Mutations in a minibinder against Pseudoalteromonas TraR

A helical glutamate of the conjugal transfer protein TraR from Pseudoalteromonas met both the N-terminal loop and the second helix of the starting design, a 64-residue minibinder. All structures were computed, and each gain, loss or tie in binding was likewise calculated rather than measured.

Target sequence: MFPSLNIGHNKSQFKANTGRFMSILTHDFEQQVSQALADARRQLLAKLQQASQVHERRLHAKLTNEPESDWVALLSEHLGPEYKDLIIRLERLEATQCQFDLGLFGFCSDCEEPIEPHRLEKDVTTQRCARCDSISRAQLNGHK

Starting binder: MLTVDDLKILLKRTSKAMKLTKEEIKKTKDEEEKKDLKRYYRRLEKMYEMFRNRLYAAQKREKQ

That glutamate, target Glu91, engaged binder Leu2 and Arg54. Binder Met47 and Phe51 lay against target Cys98, while binder Asp6 and Arg43 formed salt bridges with target Arg128 and Asp101, respectively. Each variant was made from, and compared with, the best design so far, termed the working design. All mutations were in the binder.

(1) Leu20Val with Tyr40Trp strengthened predicted binding. In helix 2, Tyr40 had rested on target Leu5 and hydrogen-bonded to the backbone of target Asp101; Trp40 instead packed against target Ile7 and Asp101. Val20, in helix 1, only grazed target Leu5. The broader indole may have covered this surface better, although neither mutation was isolated. Both were carried forward.

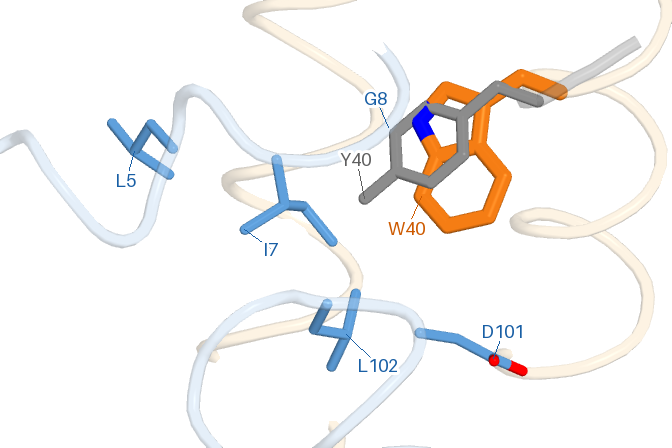
Tyr40Trp near target Leu5, Ile7 and Asp101, with the old side chain gray, the new one orange and target residues blue. Throughout, dashed lines are the polar contacts of just the one model drawn; the description keeps to bonds found in a majority of the models.

(2) The Leu2Gln, Val20Ser, Met47Ile variant was predicted to perform far worse than the working design. No reliable bound arrangement emerged, so new contacts could not be assessed. Leu2 had packed against target Glu91, and Met47, in helix 2, against target Cys98 and Leu102. Added polarity or β-branching might have disturbed that packing. The variant was discarded.

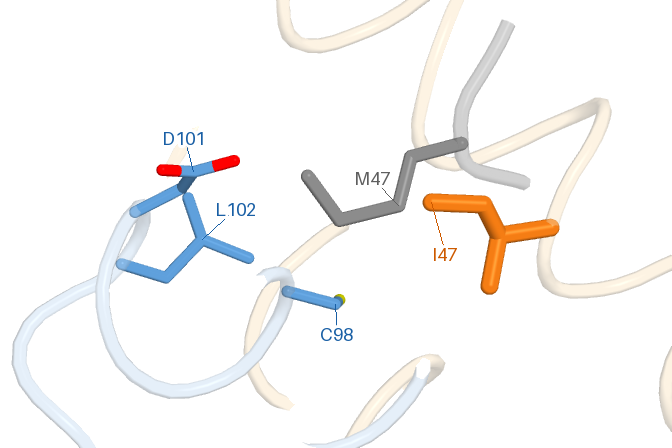
Met47Ile with target Cys98, Asp101 and Leu102.

(3) For Met1Ile, Val20Ile and Leu44Tyr, the computed verdict was a greatly impaired binder, which was dropped. Ile1 still lay on target Ile88, and Ile20 packed against target Leu5 and Ile7. Where Leu44 had skimmed target Leu102, Tyr44 packed against target Ile7, His9 and Leu102 and hydrogen-bonded to the target backbone at Gly8 and Asp101. These richer contacts did not explain the decline.

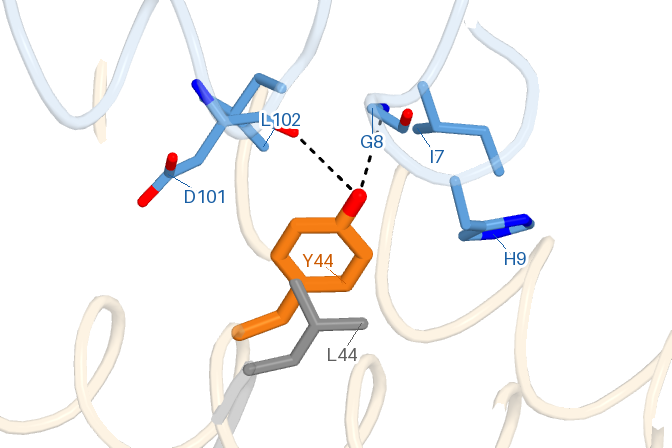
Leu44Tyr among target Ile7, Gly8, His9, Asp101 and Leu102.

(4) Leu7Tyr alone was a predicted upgrade to binding and was adopted. Leu7, in helix 1, had made no persistent contact, whereas Tyr7 packed against and hydrogen-bonded to target Glu91. Its long ring and hydroxyl donor probably suited the carboxylate. Binder Arg54 lost its salt bridge to that glutamate, while binder Met1 gained packing on it and binder Arg13 bonded to the backbone of target Phe107.

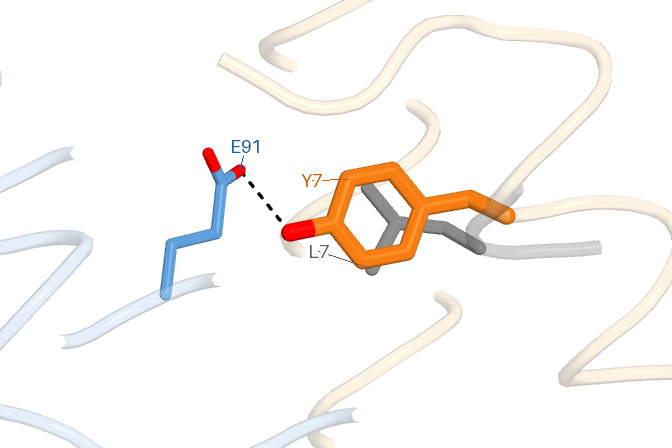
Leu7Tyr beside target Glu91.

(5) Arg39Leu left predicted binding about as it was. Neither side chain at this helix 2 position held a lasting contact with the target, which may explain why removing the charge mattered little, even though the binder shifted. Arg39 was retained.

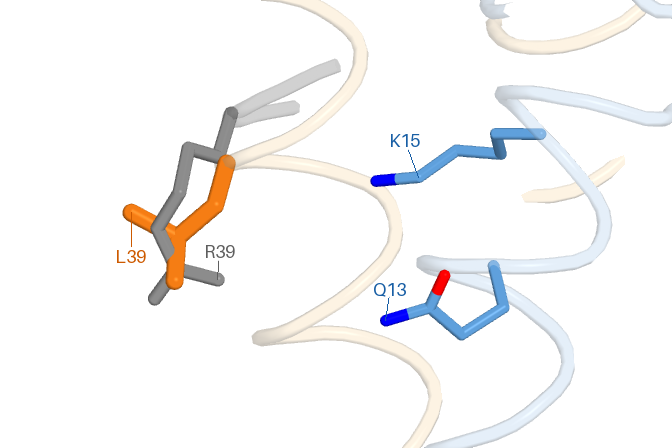
Arg39Leu with target Gln13 and Lys15.

(6) The Trp40Leu, Met50Arg variant fared far worse than the working design in the calculations and was set aside. The binder moved, and Leu40 lay on target Ile7 rather than on target Asp101 as Trp40 had. Arg50, also in helix 2, kept the packing of Met50 against target Ser69. Either the smaller surface at position 40 or the new charge at 50 could have been responsible.

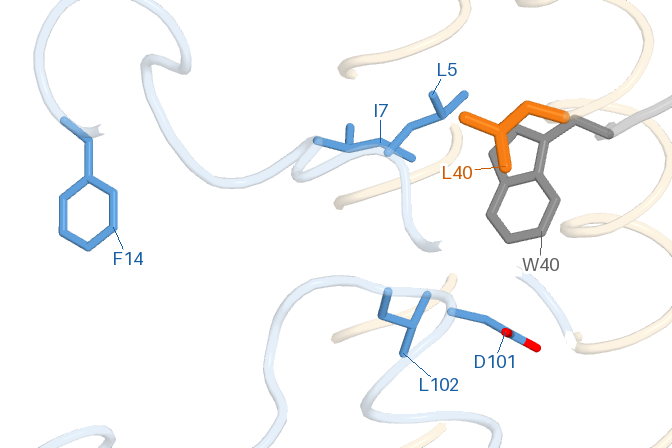
Trp40Leu near target Leu5, Ile7, Asp101 and Leu102.

(7) Tyr7Trp with Leu10Gln gave a severely impaired binder by prediction and was not kept. Trp7 still packed against target Glu91 but lacked the tyrosine's hydrogen bond. In helix 1, Gln10 replaced leucine packing on target Gln99 with hydrogen bonds to target Gln99 and Gln127. The binder shifted, loosening its Met1 and Met50 contacts. The new polar bonds apparently did not offset these losses.

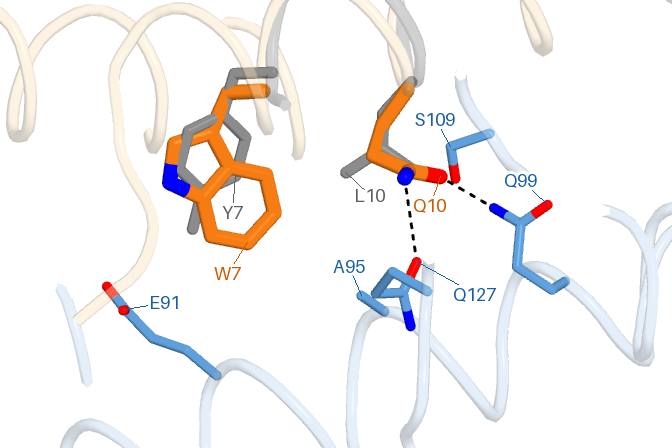
Leu10Gln and Tyr7Trp with target Glu91, Ala95, Gln99 and Gln127.

(8) Tyr7Asp, Arg13Ser and Met47Leu amounted to a steep predicted downgrade and were rejected. The model could not place this binder with confidence. Arg13, in helix 1, had packed against target Gln99 and Leu104 and hydrogen-bonded to target Gln99 and the Phe107–Cys108 backbone, a reach serine lacks. Asp7 might have repelled target Glu91, and Leu47 might have fitted target Cys98 and Leu102 less well than methionine; the effects were inseparable.

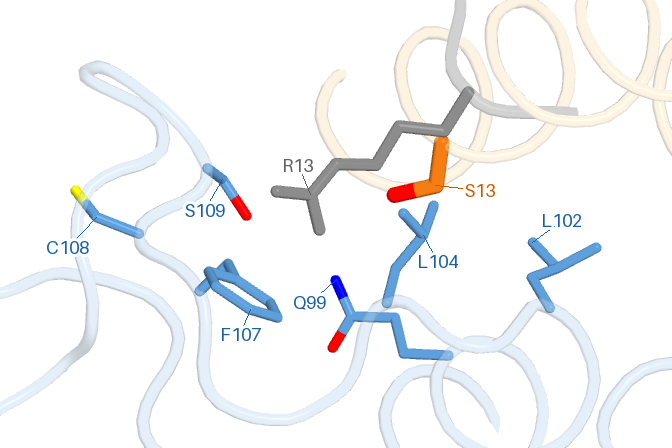
Arg13Ser with target Gln99, Leu104, Phe107 and Cys108.

(9) Arg13Lys with Arg54Lys sharply weakened predicted binding, and neither was kept. Lys13 retained only the packing on target Leu104. Lys54, in helix 2, preserved packing on target Val72 and a salt bridge with target Glu94 but lost the bond to the backbone of target Ser69. The binder also shifted. Conserving charge was insufficient, although the cost could not be assigned to either position.

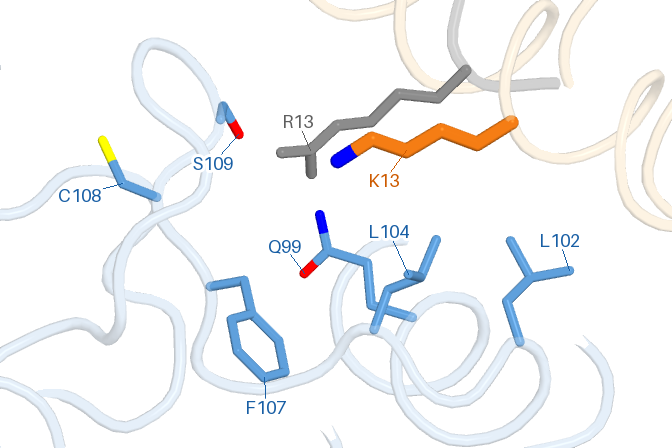
Arg13Lys with target Gln99, Leu104, Phe107 and Cys108.

(10) The Glu24Asp, Arg54Asn variant was predicted to outperform the working design and replaced it. Position 24, in helix 1, stayed out of steady contact. Asn54 remained on target Val72 but exchanged the arginine's links to target Ser69 and Glu94 for a hydrogen bond to the backbone of target Ala73. As the binder shifted, its Trp40, Met47 and Met50 gained packing on target Leu102, Asp101 and Glu94, respectively, while its Arg13 lost some hydrogen bonding. The shorter residue may have let helix 2 settle closer.

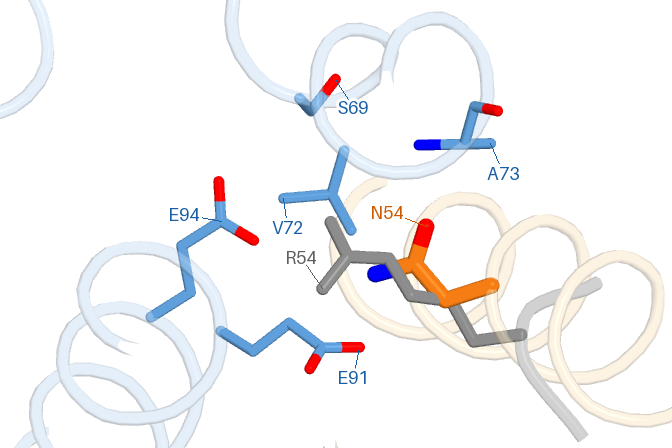
Arg54Asn with target Ser69, Val72, Ala73 and Glu94.

(11) Trp40Leu and Met50Arg, applied to this working design, produced a heavily impaired binder in the calculations and were discarded. No dependable complex was obtained. Trp40 had covered target Gly8, Asp101 and Leu102, and Met50 had lain against target Ser69 and Glu94. The repeated result suggested that at least one of these large, uncharged side chains mattered.

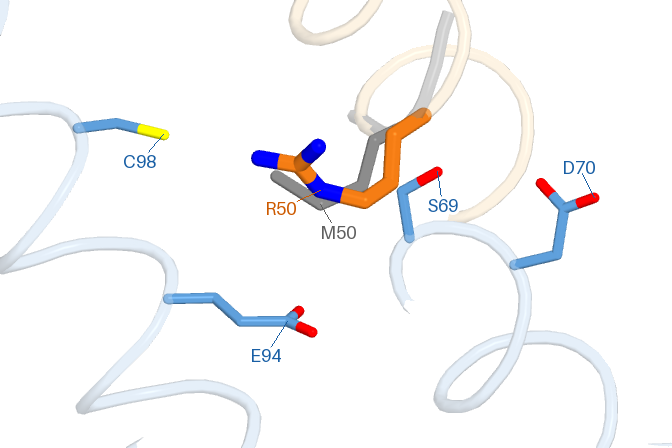
Met50Arg, overlaid on the earlier design's pose, with target Ser69, Asp70, Glu94 and Cys98.

(12) Asp6Glu, Asp24Leu and Asp36Ser were a large predicted downgrade and were not adopted. Glu6, in helix 1, maintained the salt bridge with target Arg128, and Leu24 remained uninvolved. Ser36, in helix 2, gave up the aspartate's faint contact with target His9 and Asn10. Binder Met47 and Met50 lost packing on target Asp101 and Glu94, but these modest changes did not clearly account for so large a decline.

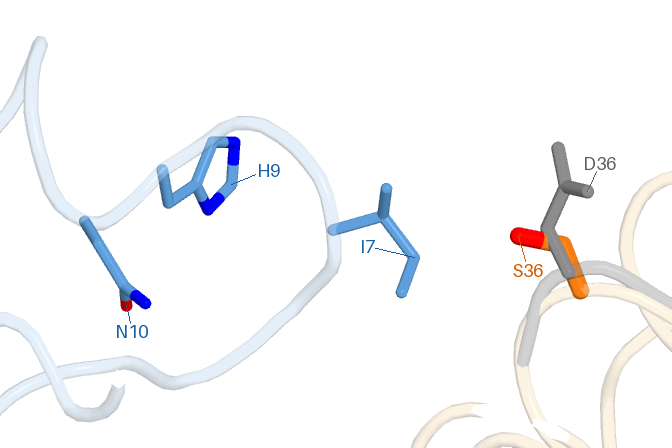
Asp36Ser near target Ile7, His9 and Asn10.

(13) Tyr7Glu with Leu44Ile greatly reduced predicted binding, so the working design stood. Glu7 put a negative charge beside target Glu91, where tyrosine had offered a hydrogen bond, making repulsion a plausible cause. Ile44 packed against target Leu102, which leucine had only brushed. Binder Met1 and Arg61 also lost contact with target Glu91, and binder Asn54 lost its bond to target Ala73.

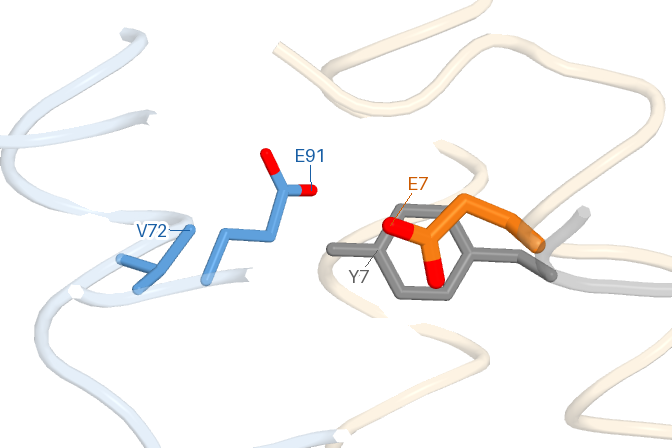
Tyr7Glu with target Val72 and Glu91.

(14) The Asp5Asn, Ile9Pro, Lys16Arg variant performed better by prediction and became the working design. All were helix 1 mutations. Position 5, previously unengaged, hydrogen-bonded through its backbone to target Arg128, and Pro9 packed on target Ser109 as isoleucine had. Unlike lysine, Arg16 formed a salt bridge with target Glu112. Binder Arg13 regained bonds to target Gln99 and Phe107, while binder Met1 and Arg61 left target Glu91. Closer attachment to the target's loops may have underlain the gain, but no mutation could be credited alone.

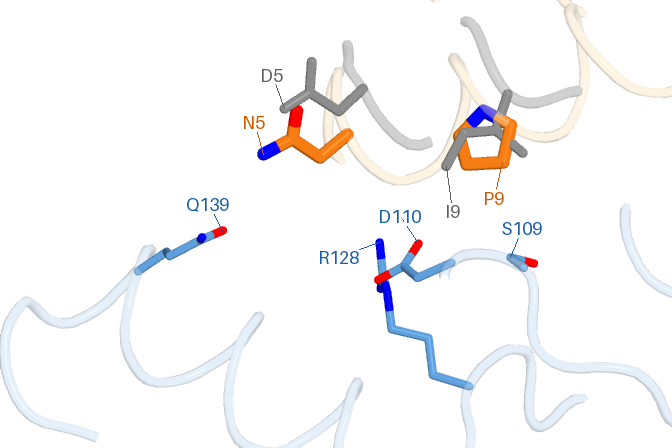
Ile9Pro and Asp5Asn near target Ser109, Asp110 and Arg128.

(15) Arg13Tyr yielded a roughly equivalent binder in the calculations and was not carried forward. Tyr13 gave up the arginine's contacts with target Gln99, Phe107 and Cys108, but packed on target Leu104, Ser109 and Glu112 and bonded to the Ser109 backbone. Binder Lys12 gained a salt bridge with target Glu112, while binder Leu37 left target His9. The exchanges apparently balanced.

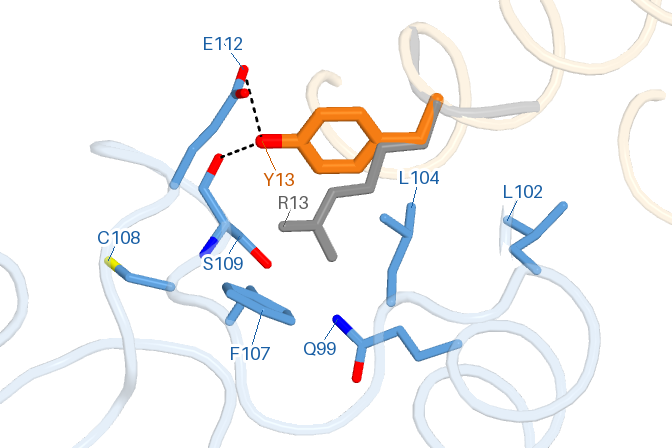
Arg13Tyr with target Gln99, Leu104, Cys108, Ser109 and Glu112.

(16) Arg13Asn with Leu37His was about neutral for predicted binding and was not adopted. Asn13 kept only the packing on target Leu104, and His37, in helix 2, lost the leucine's contact with target His9. Binder Lys12 again paired with target Glu112, possibly compensating. The hydrogen bonds of Arg13 thus appeared dispensable in this background.

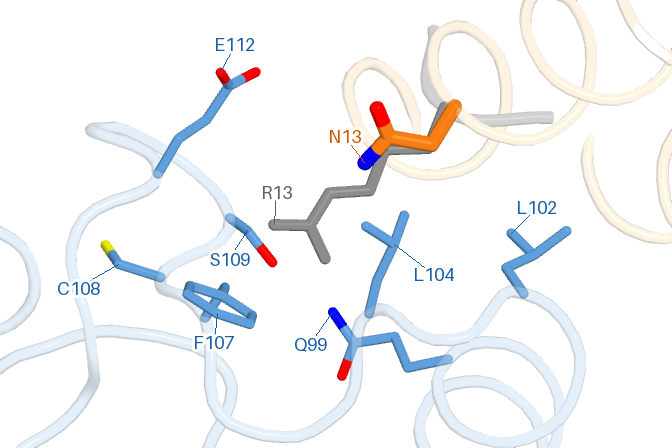
Arg13Asn with target Gln99, Leu104, Phe107, Cys108 and Glu112.

The best design was variant 14, which combined Asp5Asn, Leu7Tyr, Ile9Pro, Lys16Arg, Leu20Val, Glu24Asp, Tyr40Trp and Arg54Asn. Its interface was modelled with confidence, and it was predicted to bind far better than the starting design.

Final binder: MLTVNDYKPLLKRTSRAMKVTKEDIKKTKDEEEKKDLKRWYRRLEKMYEMFRNNLYAAQKREKQ

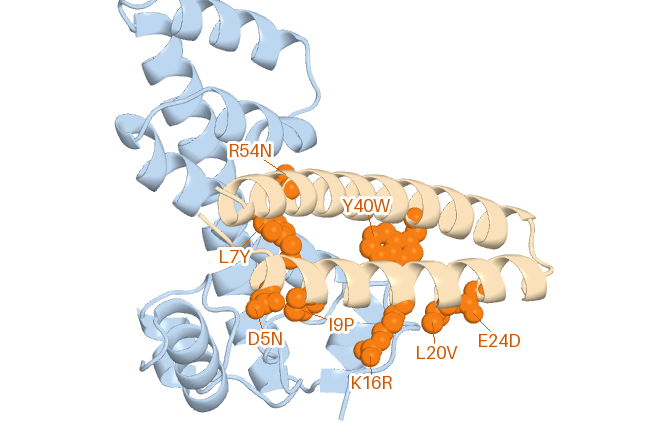
The final complex, with the target pale blue, the binder pale orange and side chains differing from the start as orange spheres.

The predictions favored tyrosine at binder position 7, donating a hydrogen bond to target Glu91; this was the only gain traced to a single mutation. Nearby, binder Met1 and Leu2 covered target Ile87, Ile88 and Glu91. Along helix 2, the favored design placed large, uncharged Trp40, Met47, Met50 and Phe51 against target Ser69 and the Glu94–Leu102 stretch, with compact Asn54 on target Val72. Complementary charges paired binder Asp6, Arg16, Arg43 and Lys60 with target Arg128, Glu112, Asp101 and Glu77, respectively, although none was tested alone. Binder position 13 accepted arginine, tyrosine or asparagine against target Leu104, and position 39 tolerated leucine.

The predictions disfavored variants with an acid or tryptophan at binder position 7, a replacement for Leu44 or Met47, leucine at 40 with arginine at 50, or lysine at both 13 and 54. Because these mutations came in combinations, they marked choices to avoid without establishing individual penalties.